Substitutions in a minibinder against the HTH-type transcriptional regulator GltR

Target, GltR: MKLSQLGFFCAVVERGTIAAAAEQLHCVPSNITTRLRELEGQLGVALFNRERNRLLVTPEGRLLYRHARRLLALADETAALFAGDQAHGALRVGALDVALANHLPQRLARYRRESPGVELHIRPEHSLLLERLLMEGELDLIVTDGPIEHPLLASRLAFRERLLRVTPADLPAPTPEDLASLELYVFGHTCHYRRQVDRWLAESGIQPRATLEIESYPSLFACIEAGLGFACVPESFVARMPSARRGFHAEPVAGLDSSDIHFVWRKQQASPLIQGFIDSIGAD

Starting minibinder: MSLEELVERFKAAESEEERERVLEEIDSSLDPPQRSLFRSSVADADIGELSPEEKRARLEFIREVYREWVEAAGGPTPAAEEVKRVALALVER

Predicted structure:
């Protein structure tokens, strides 16, 4: 069994078709087919089923993918030990939207200048998916809510974040009764803060007049400035609003402690690429 | 709402959107050790309709994740067993 065979296999699983994997790997599709057949022959199992016009991953294929991604990552990590004083290779990062919008951009600009030889892949994902993709090896590093208490994962505090209660400007210190007379604006079900807000409401005995989903922070702030309701918003988004003419009041409240944002990686993958990213992005 | 009630809501759901919301509710109800196990076990495919082959693959994956967790954690716990059962039940529907 060769690492190159695992590379072809993982590309097909991730891209969904032999043609897309061949494009990614800069080879002809027949080369991929040959490599996959060799691998299946060596393992004595079918990794794909070809039903109609589709490749479907078998149960054995899904099992192999999880381990193959880890093996490939370890091989890359090992090669990186001998790359001298310059970082090389691919680094696959997944992050929460709040991290990508408010914490990472300025630090990423510095990182990319310092590490131009690294092929950096960053994508947004929600909390549920981030940890799974990390464990499966599709991601090398995630930037997600914490704390993380997974026996196979390591973590380090990346960014402090907290929720602020945002109310209309003429209601800077609302009582629970004041809030009960207002509408609560929440983000959709993909917002990892949604459950923290719901817990705070329950523990505080606050029952808003209605709960409305709003899909954007600019729209949410505009509604609050119009006096229509309140919300709980990451402090980093409030900080992006001009302070000179805010039509709202934002403050921390007991029970709305933030879920701090952490770097998280597999314990057995102590890669120089991962550590270099963490050290550069997490400095100061 | 108990994990059992959430599983029943998941099974009764008529849309992928509602099933996704139930997964988020389960996630929110778990403390960090069990929450990480749950997150490692579930997949986007679970909210859709799975073929018999896809269900088998998902069930085997969840059992493998759990086995690896137990080995790394130094043994099973009742709380981790409950998460495993929940994850399996979401697929077995």
């Amino acid at each position: 069994m060769k690492l190159s065979q695992l590379g072809f296999f993982c590309a097909v699983v991730e891209r969904g078709t032999i043609a897309a994997a061949a494009e990614q790997l800069h080879c002809v599709p027949s080369n991929i087919t040959t490599r996959l057949r060799e691998l299946e022959g060596q393992l004595g199992v079918a990794l794909f089923n070809r039903e109609r016009n589709r490749l479907l991953v078998t149960p054995e294929g899904r099992l192999l993918y999880r381990h193959a991604r880890r093996l490939l990552a370890l091989a890359d990590e090992t090669a990186a030990l001998f790359a001298g004083d310059q970082a090389h290779g691919a680094l696959r990062v997944g992050a929460l939207d709040v991290a990508l919008a408010n914490h990472l951009p300025q630090r990423l600009a510095r990182y990319r200048r310092e590490s131009p030889g690294v092929e950096l892949h960053i994508r947004p994902e929600h909390s549920l998916l981030l940890e799974r993709l990390l464990m499966e090896g599709e991601l090398d590093l995630i930037v997600t809510d914490g704390p993380i208490e997974h026996p196979l994962l390591a973590s380090r505090l990346a960014f402090r974040e907290r929720l602020l209660r945002v109310t209309p400007a003429d209601l800077p210190a609302p009582t629970p009764e004041d809030l009960a007379s207002l509408e609560l604006y929440v983000f959709g079900h993909t917002c990892h803060y949604r459950r923290q807000v719901d817990r705070w409401l329950a523990e505080s005995g606050i029952q808003p007049r209605a709960t409305l989903e709003i899909e954007s922070y600019p729209s949410l702030f505009a509604c609050i400035e119009a006096g229509l309701g309140f919300a709980c918003v990451p402090e980093s988004f409030v900080a992006r609003m001009p302070s000179a003419r805010r039509g709202f009041h934002a403050e921390p409240v007991a029970g709305l402690d933030s879920s701090d944002i952490h770097f998280v990686w597999r314990k057995q993958q102590a890669s120089p690429l991962i550590q270099g990213f963490i050290d550069s992005i997490g400095a100061d | 709402m108990s994990l059992e009630e959430l599983v029943e809501r998941f099974k009764a759901a008529e849309s992928e959107e509602e099933r996704e919301r139930v997964l988020e509710e389960i996630d929110s109800s778990l403390d960090p050790p069990q929450r990480s196990l749950f997150r490692s076990s579930v997949a986007d495919a679970d909210i859709g309709e799975l073929s018999p082959e896809e269900k088998r693959a998902r069930l085997e994956f969840i059992r493998e994740v759990y086995r690896e967790w137990v080995e790394a954690a130094g043994g099973p716990t009742p709380a981790a067993e409950e998460v495993k059962r929940v994850a399996l039940a979401l697929v077995e529907r």

All structures and changes in binding described here are computed predictions, not measurements.

1. The first mutant is R39Y. In binder helix 3, R39 lies against target S127, L128 and E131 and forms salt bridges with E131 and D145. The substitution is predicted to weaken binding severely, so the starting design remains the incumbent. Tyrosine still meets target L128 and E131 and hydrogen-bonds to R195, but the salt bridges disappear and binder D27 leaves target L128. A neutral ring probably cannot replace a positive charge between these carboxylates.

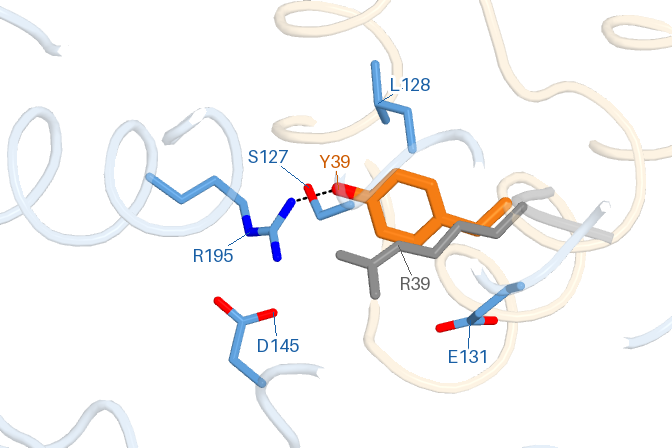
Binder R39Y, with the old side chain gray, the new one orange, and target S127, L128, E131, D145 and R195 blue. In every panel, a dashed line is a polar contact in that particular model; only those that persist from model to model count as bonds in the text.

2. R21L replaces a helix 2 arginine that only grazes target E213. The prediction is essentially unchanged, and the incumbent stays. Leucine finds no lasting partner, which suggests that the arginine's charge contributes little here.

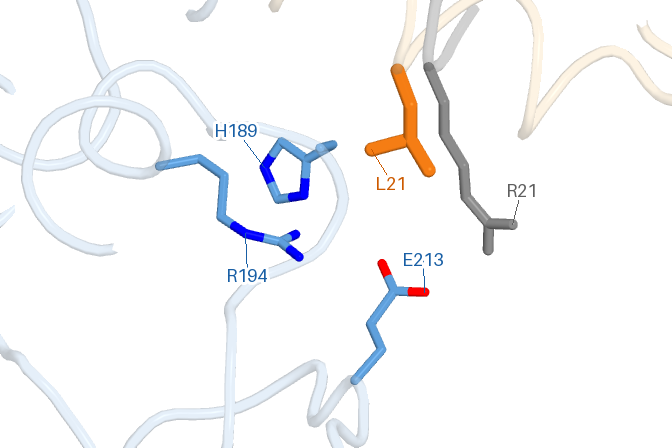
R21L, shown with target H189, R194 and E213.

3. R39W/V65Q changes both the arginine that bridges target E131 and D145 and a helix 5 valine with no consistent target contact. This mutant underperforms badly in silico and cannot be placed reliably on the target. Losing the arginine's charge is a plausible cause, as with tyrosine, but V65Q may contribute.

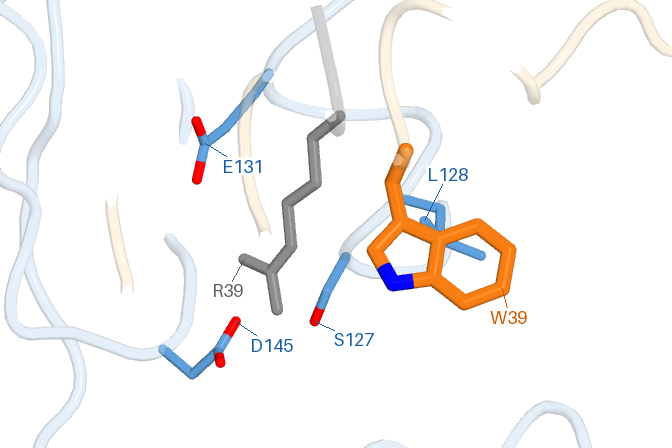
R39W laid onto the incumbent's pose, beside target S127, L128, E131 and D145.

4. E64R reverses the charge of a helix 5 residue that brushes target L63 and R66. It is predicted to be harmless, but offers no gain and is not kept. The arginine just reaches target H67, while binder F61 gains contact with target M135. The position seems peripheral enough to accept either charge.

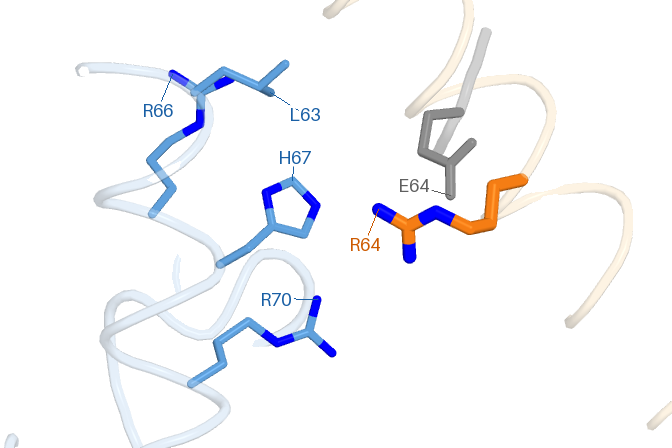
E64R, shown with target L63, R66, H67 and R70.

5. E53Q neutralizes a helix 5 glutamate in light contact with target N49 and E51. The mutant comes out behind in the prediction. Glutamine makes a new hydrogen bond to the backbone of target V57, so the contacts do not explain the loss.

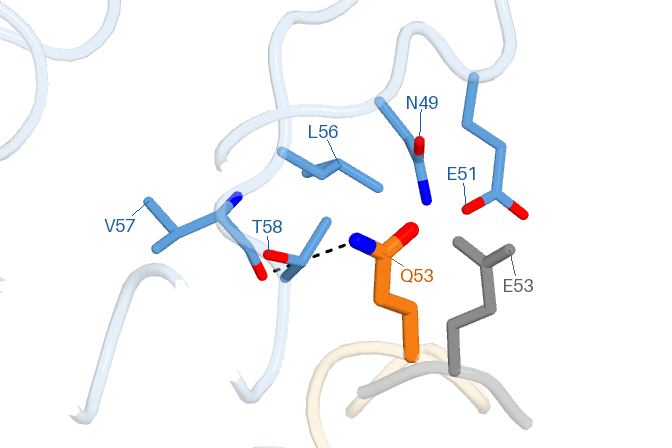
E53Q, shown with target N49, E51, L56, V57 and T58.

6. S36T/V42E alters a helix 3 serine, which hydrogen-bonds to target E131 and rests against H150, and a loop valine whose backbone hydrogen-bonds to target R132. Together the substitutions are expected to hurt a great deal, and no dependable binding arrangement emerges. Threonine's extra methyl may crowd a snug site, or glutamate may disturb the loop; their effects cannot be separated.

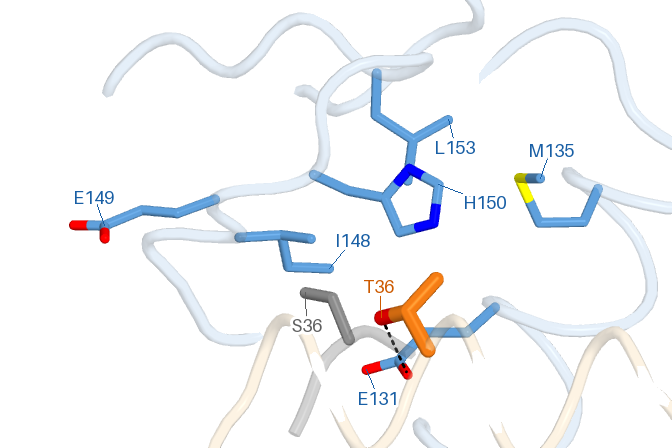
S36T among target E131, M135, I148, E149, H150 and L153.

7. A73P substitutes an alanine late in helix 5 that sits against target P151. It is predicted to be very harmful. The proline scarcely reaches P151, although binder E53 gains contact with target P59. Proline lacks an amide hydrogen and restricts the backbone, so it probably distorts this end of the helix.

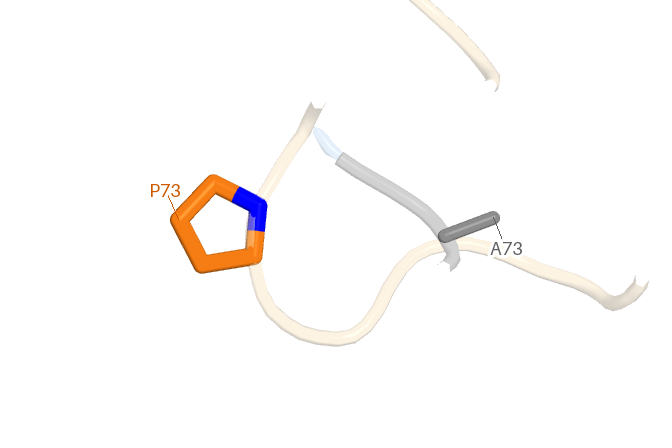
A73P, with the old binder laid onto the new pose and no target residue near enough to draw.

8. R56L/V65K changes helix 5 at R56, which leans on target P59, and at V65, which has no regular target partner. The mutant falls far behind in the prediction, and its placement is uncertain. Both mutants with a polar residue at 65 fare poorly, hinting at a hydrophobic preference, but each carries another substitution that could be responsible.

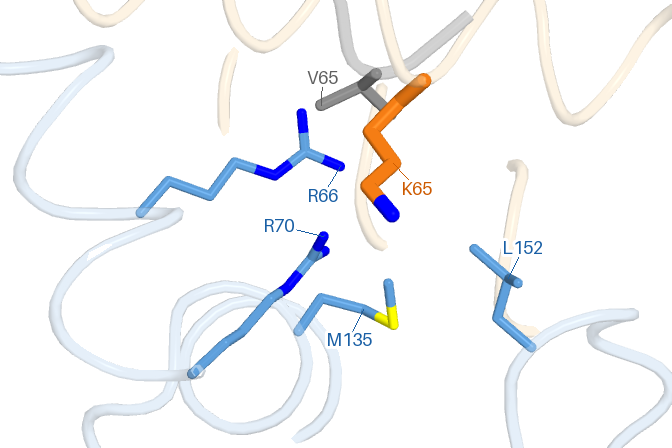
V65K laid onto the incumbent's pose, beside target R66, R70, M135 and L152.

9. V42G removes the side chain from the loop residue whose backbone hydrogen-bonds to target R132. It outperforms the starting design in silico and becomes the incumbent. Glycine only skims R132, and binder A43 loses its contact with that residue, so the contacts offer no explanation. Glycine's backbone freedom may let the neighboring helices settle more comfortably.

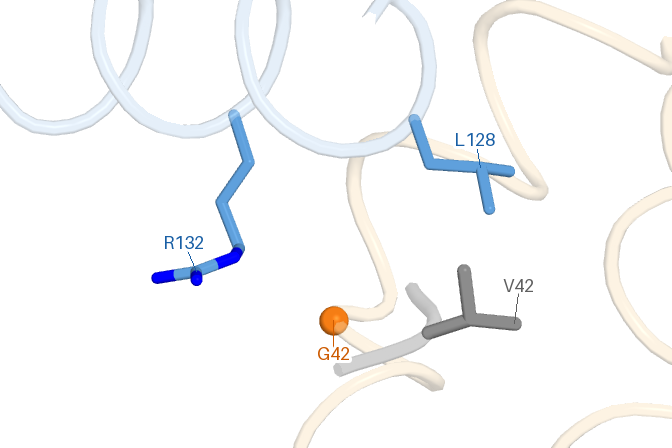
V42G, shown with target L128 and R132.

10. P33H replaces a proline early in helix 3 that rests on target E149. The change is expected to hurt and is dropped. Histidine hardly meets E149, and the contacts around target R195 shift: binder D27 gains a salt bridge, S28 loses a backbone hydrogen bond, and R39 brings its like charge close. Proline's rigidity may help position the start of this helix.

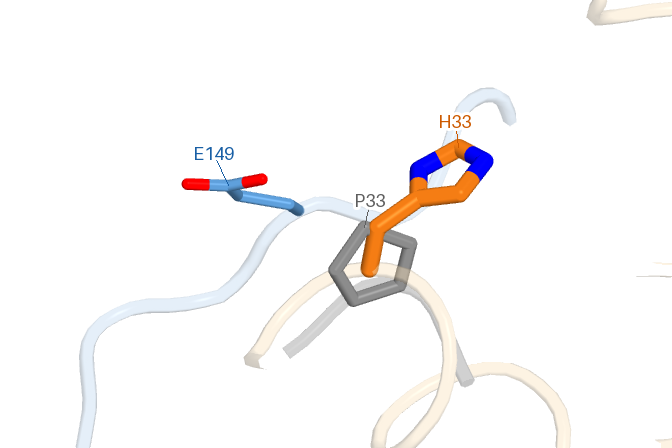
P33H beside target E149.

11. W69Y/A87L changes a helix 5 tryptophan lying against target H150 and P151, along with a helix 6 alanine that makes no sustained target contact. The pair is predicted to strengthen binding, and both join V42G in the incumbent. Tyrosine keeps the same partners, while leucine stays off the interface. The smaller ring may fit this target loop better, or leucine may stabilize the binder; neither can be credited alone.

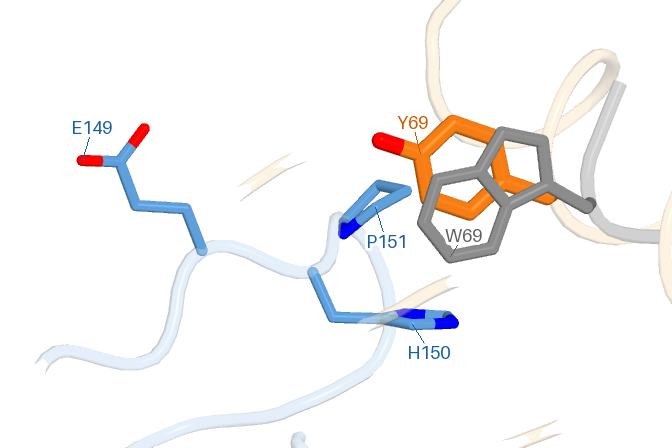
W69Y beside target E149, H150 and P151.

12. R21K exchanges an arginine that, in the present incumbent, lies against target H189 and hydrogen-bonds to it. The mutant comes out level in the prediction and is not carried forward. Lysine holds no persistent contact, so the interaction with H189 appears dispensable.

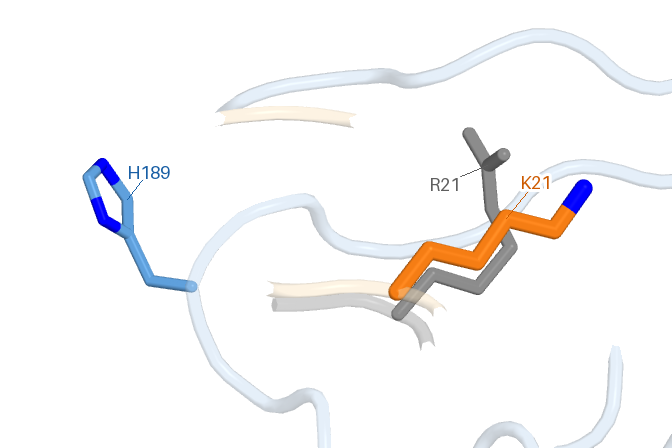
R21K, shown with target H189.

13. D46L replaces a helix 4 aspartate that has no stable contact with the target. It is predicted to be helpful and enters the incumbent. Leucine does not engage the target either, but binder E24, D44 and A45 gain contacts with target T190, L128 and R132, respectively, while binder R35 loses a hydrogen bond to the backbone of target P147. The benefit is probably indirect: leucine favors helices more than aspartate does and may steady this short one.

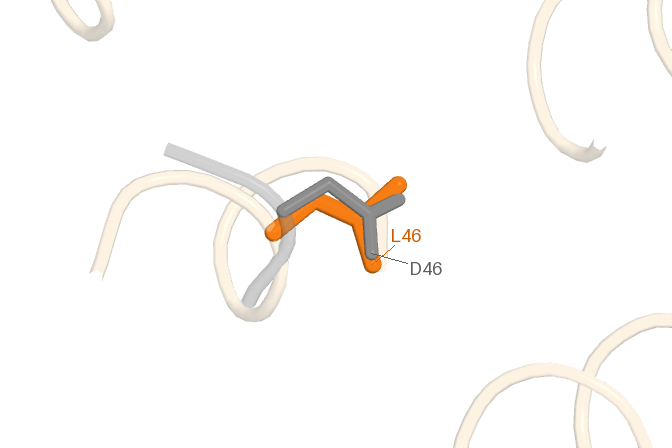
D46L, with no target residue near enough to draw.

14. A73V enlarges the helix 5 alanine, which now makes only glancing contact with target P151. Predicted binding is about the same, so alanine stays. Valine sits more fully against P151 and binder S36 hydrogen-bonds to target E131, but binder E24 and A72 lose contact with target H189 and L152, respectively. These changes may cancel, and the tolerance of valine suggests that proline's problem lies in the backbone.

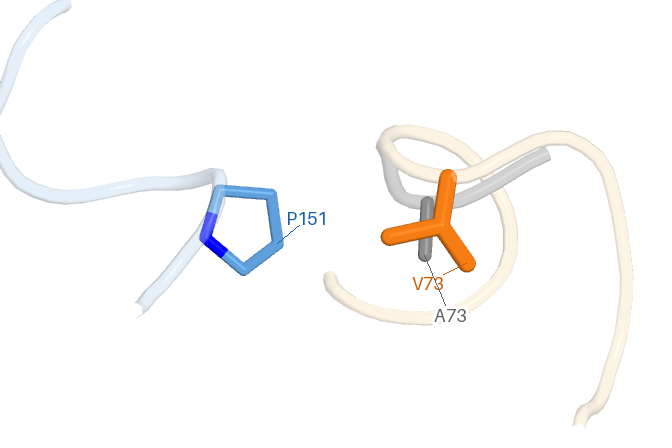
A73V beside target P151.

15. E20F puts an aromatic ring in place of a helix 2 glutamate that contacts target H189 and T190. In silico it makes little difference, and the incumbent stands. Phenylalanine turns to target H126, L128 and L129, and binder E24 trades target H189 and T190 for a hydrogen bond to H126. Binder F38 gains target L128, while binder E68 loses target L152. One set of contacts apparently replaces another of similar worth.

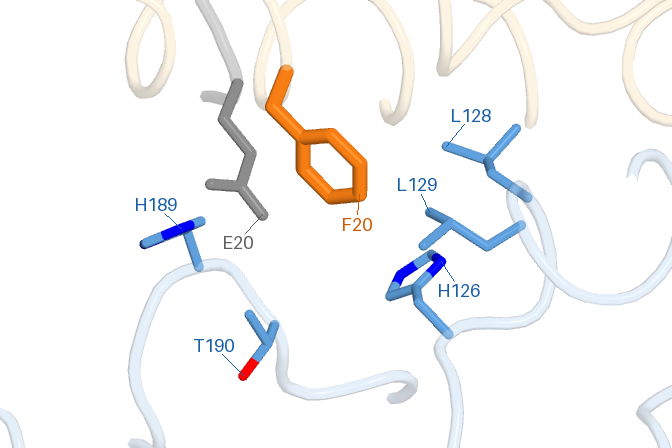
E20F, shown with target H126, L128, L129, H189 and T190.

16. R21E reverses the charge of the helix 2 arginine, now in only faint contact with target H189. It is expected neither to help nor to hurt, and is not adopted. Glutamate lies against H189 and hydrogen-bonds to it, but binder E20 loses its own contact there, so the neighbors may simply be swapping roles.

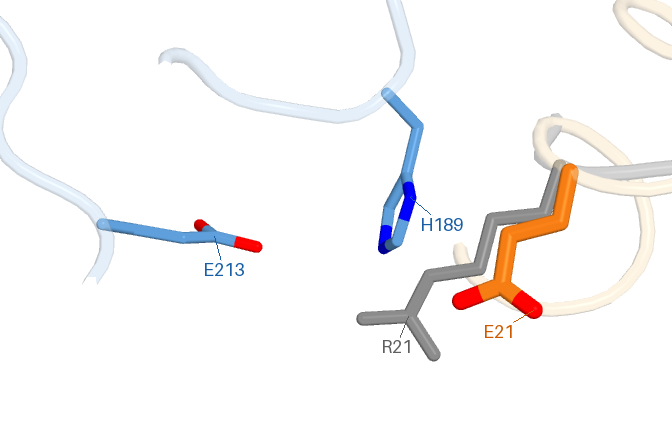
R21E, shown with target H189 and E213.

The best design overall is V42G/D46L/W69Y/A87L, which comes out far ahead of the start in the prediction and has a confidently modelled interface.

Final minibinder: MSLEELVERFKAAESEEERERVLEEIDSSLDPPQRSLFRSSGADALIGELSPEEKRARLEFIREVYREYVEAAGGPTPAAEEVKRVLLALVER

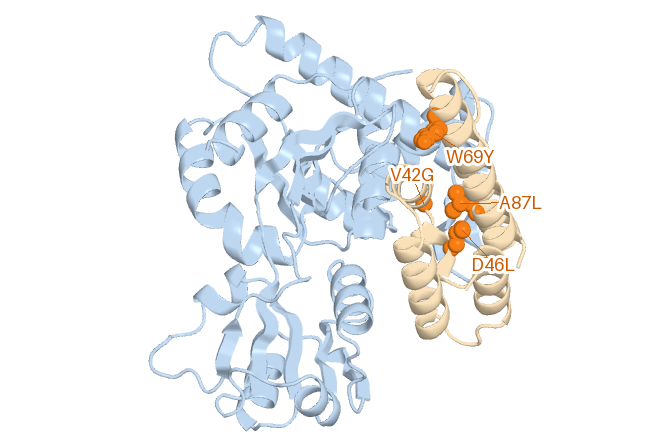
The final complex, with the target pale blue, the binder pale orange, and side chains that differ from the start as orange spheres.

The predictions favor a binder that meets GltR mainly through helices 3 and 5. The clearest preference is for arginine at binder position 39, paired with target E131 and D145. Nearby, they favor keeping binder P33 against target E149, and the best design retains small polar side chains, S36 and S40, at target H150. On helix 5, hydrophobic F61 and V65 cover target M135, and aromatic Y69 lies against target H150 and P151. Complementary charges surround these contacts: binder D44 with target R132, binder R58 with target E136, and binder E68 with target R66 and R70, although no mutant tests those pairs.

The predicted gains come with glycine at binder position 42, leucine at 46, and tyrosine at 69 together with leucine at 87, suggesting that support for the binder's own shape matters alongside direct contact. Positions 20, 21 and 64 tolerate the substitutions tried, and 73 accepts alanine or valine. The predictions argue against an aromatic residue at 39, histidine at 33, glutamine at 53 and proline at 73, and against S36T/V42E and R56L/V65K as pairs. With less certainty, they favor keeping position 65 nonpolar.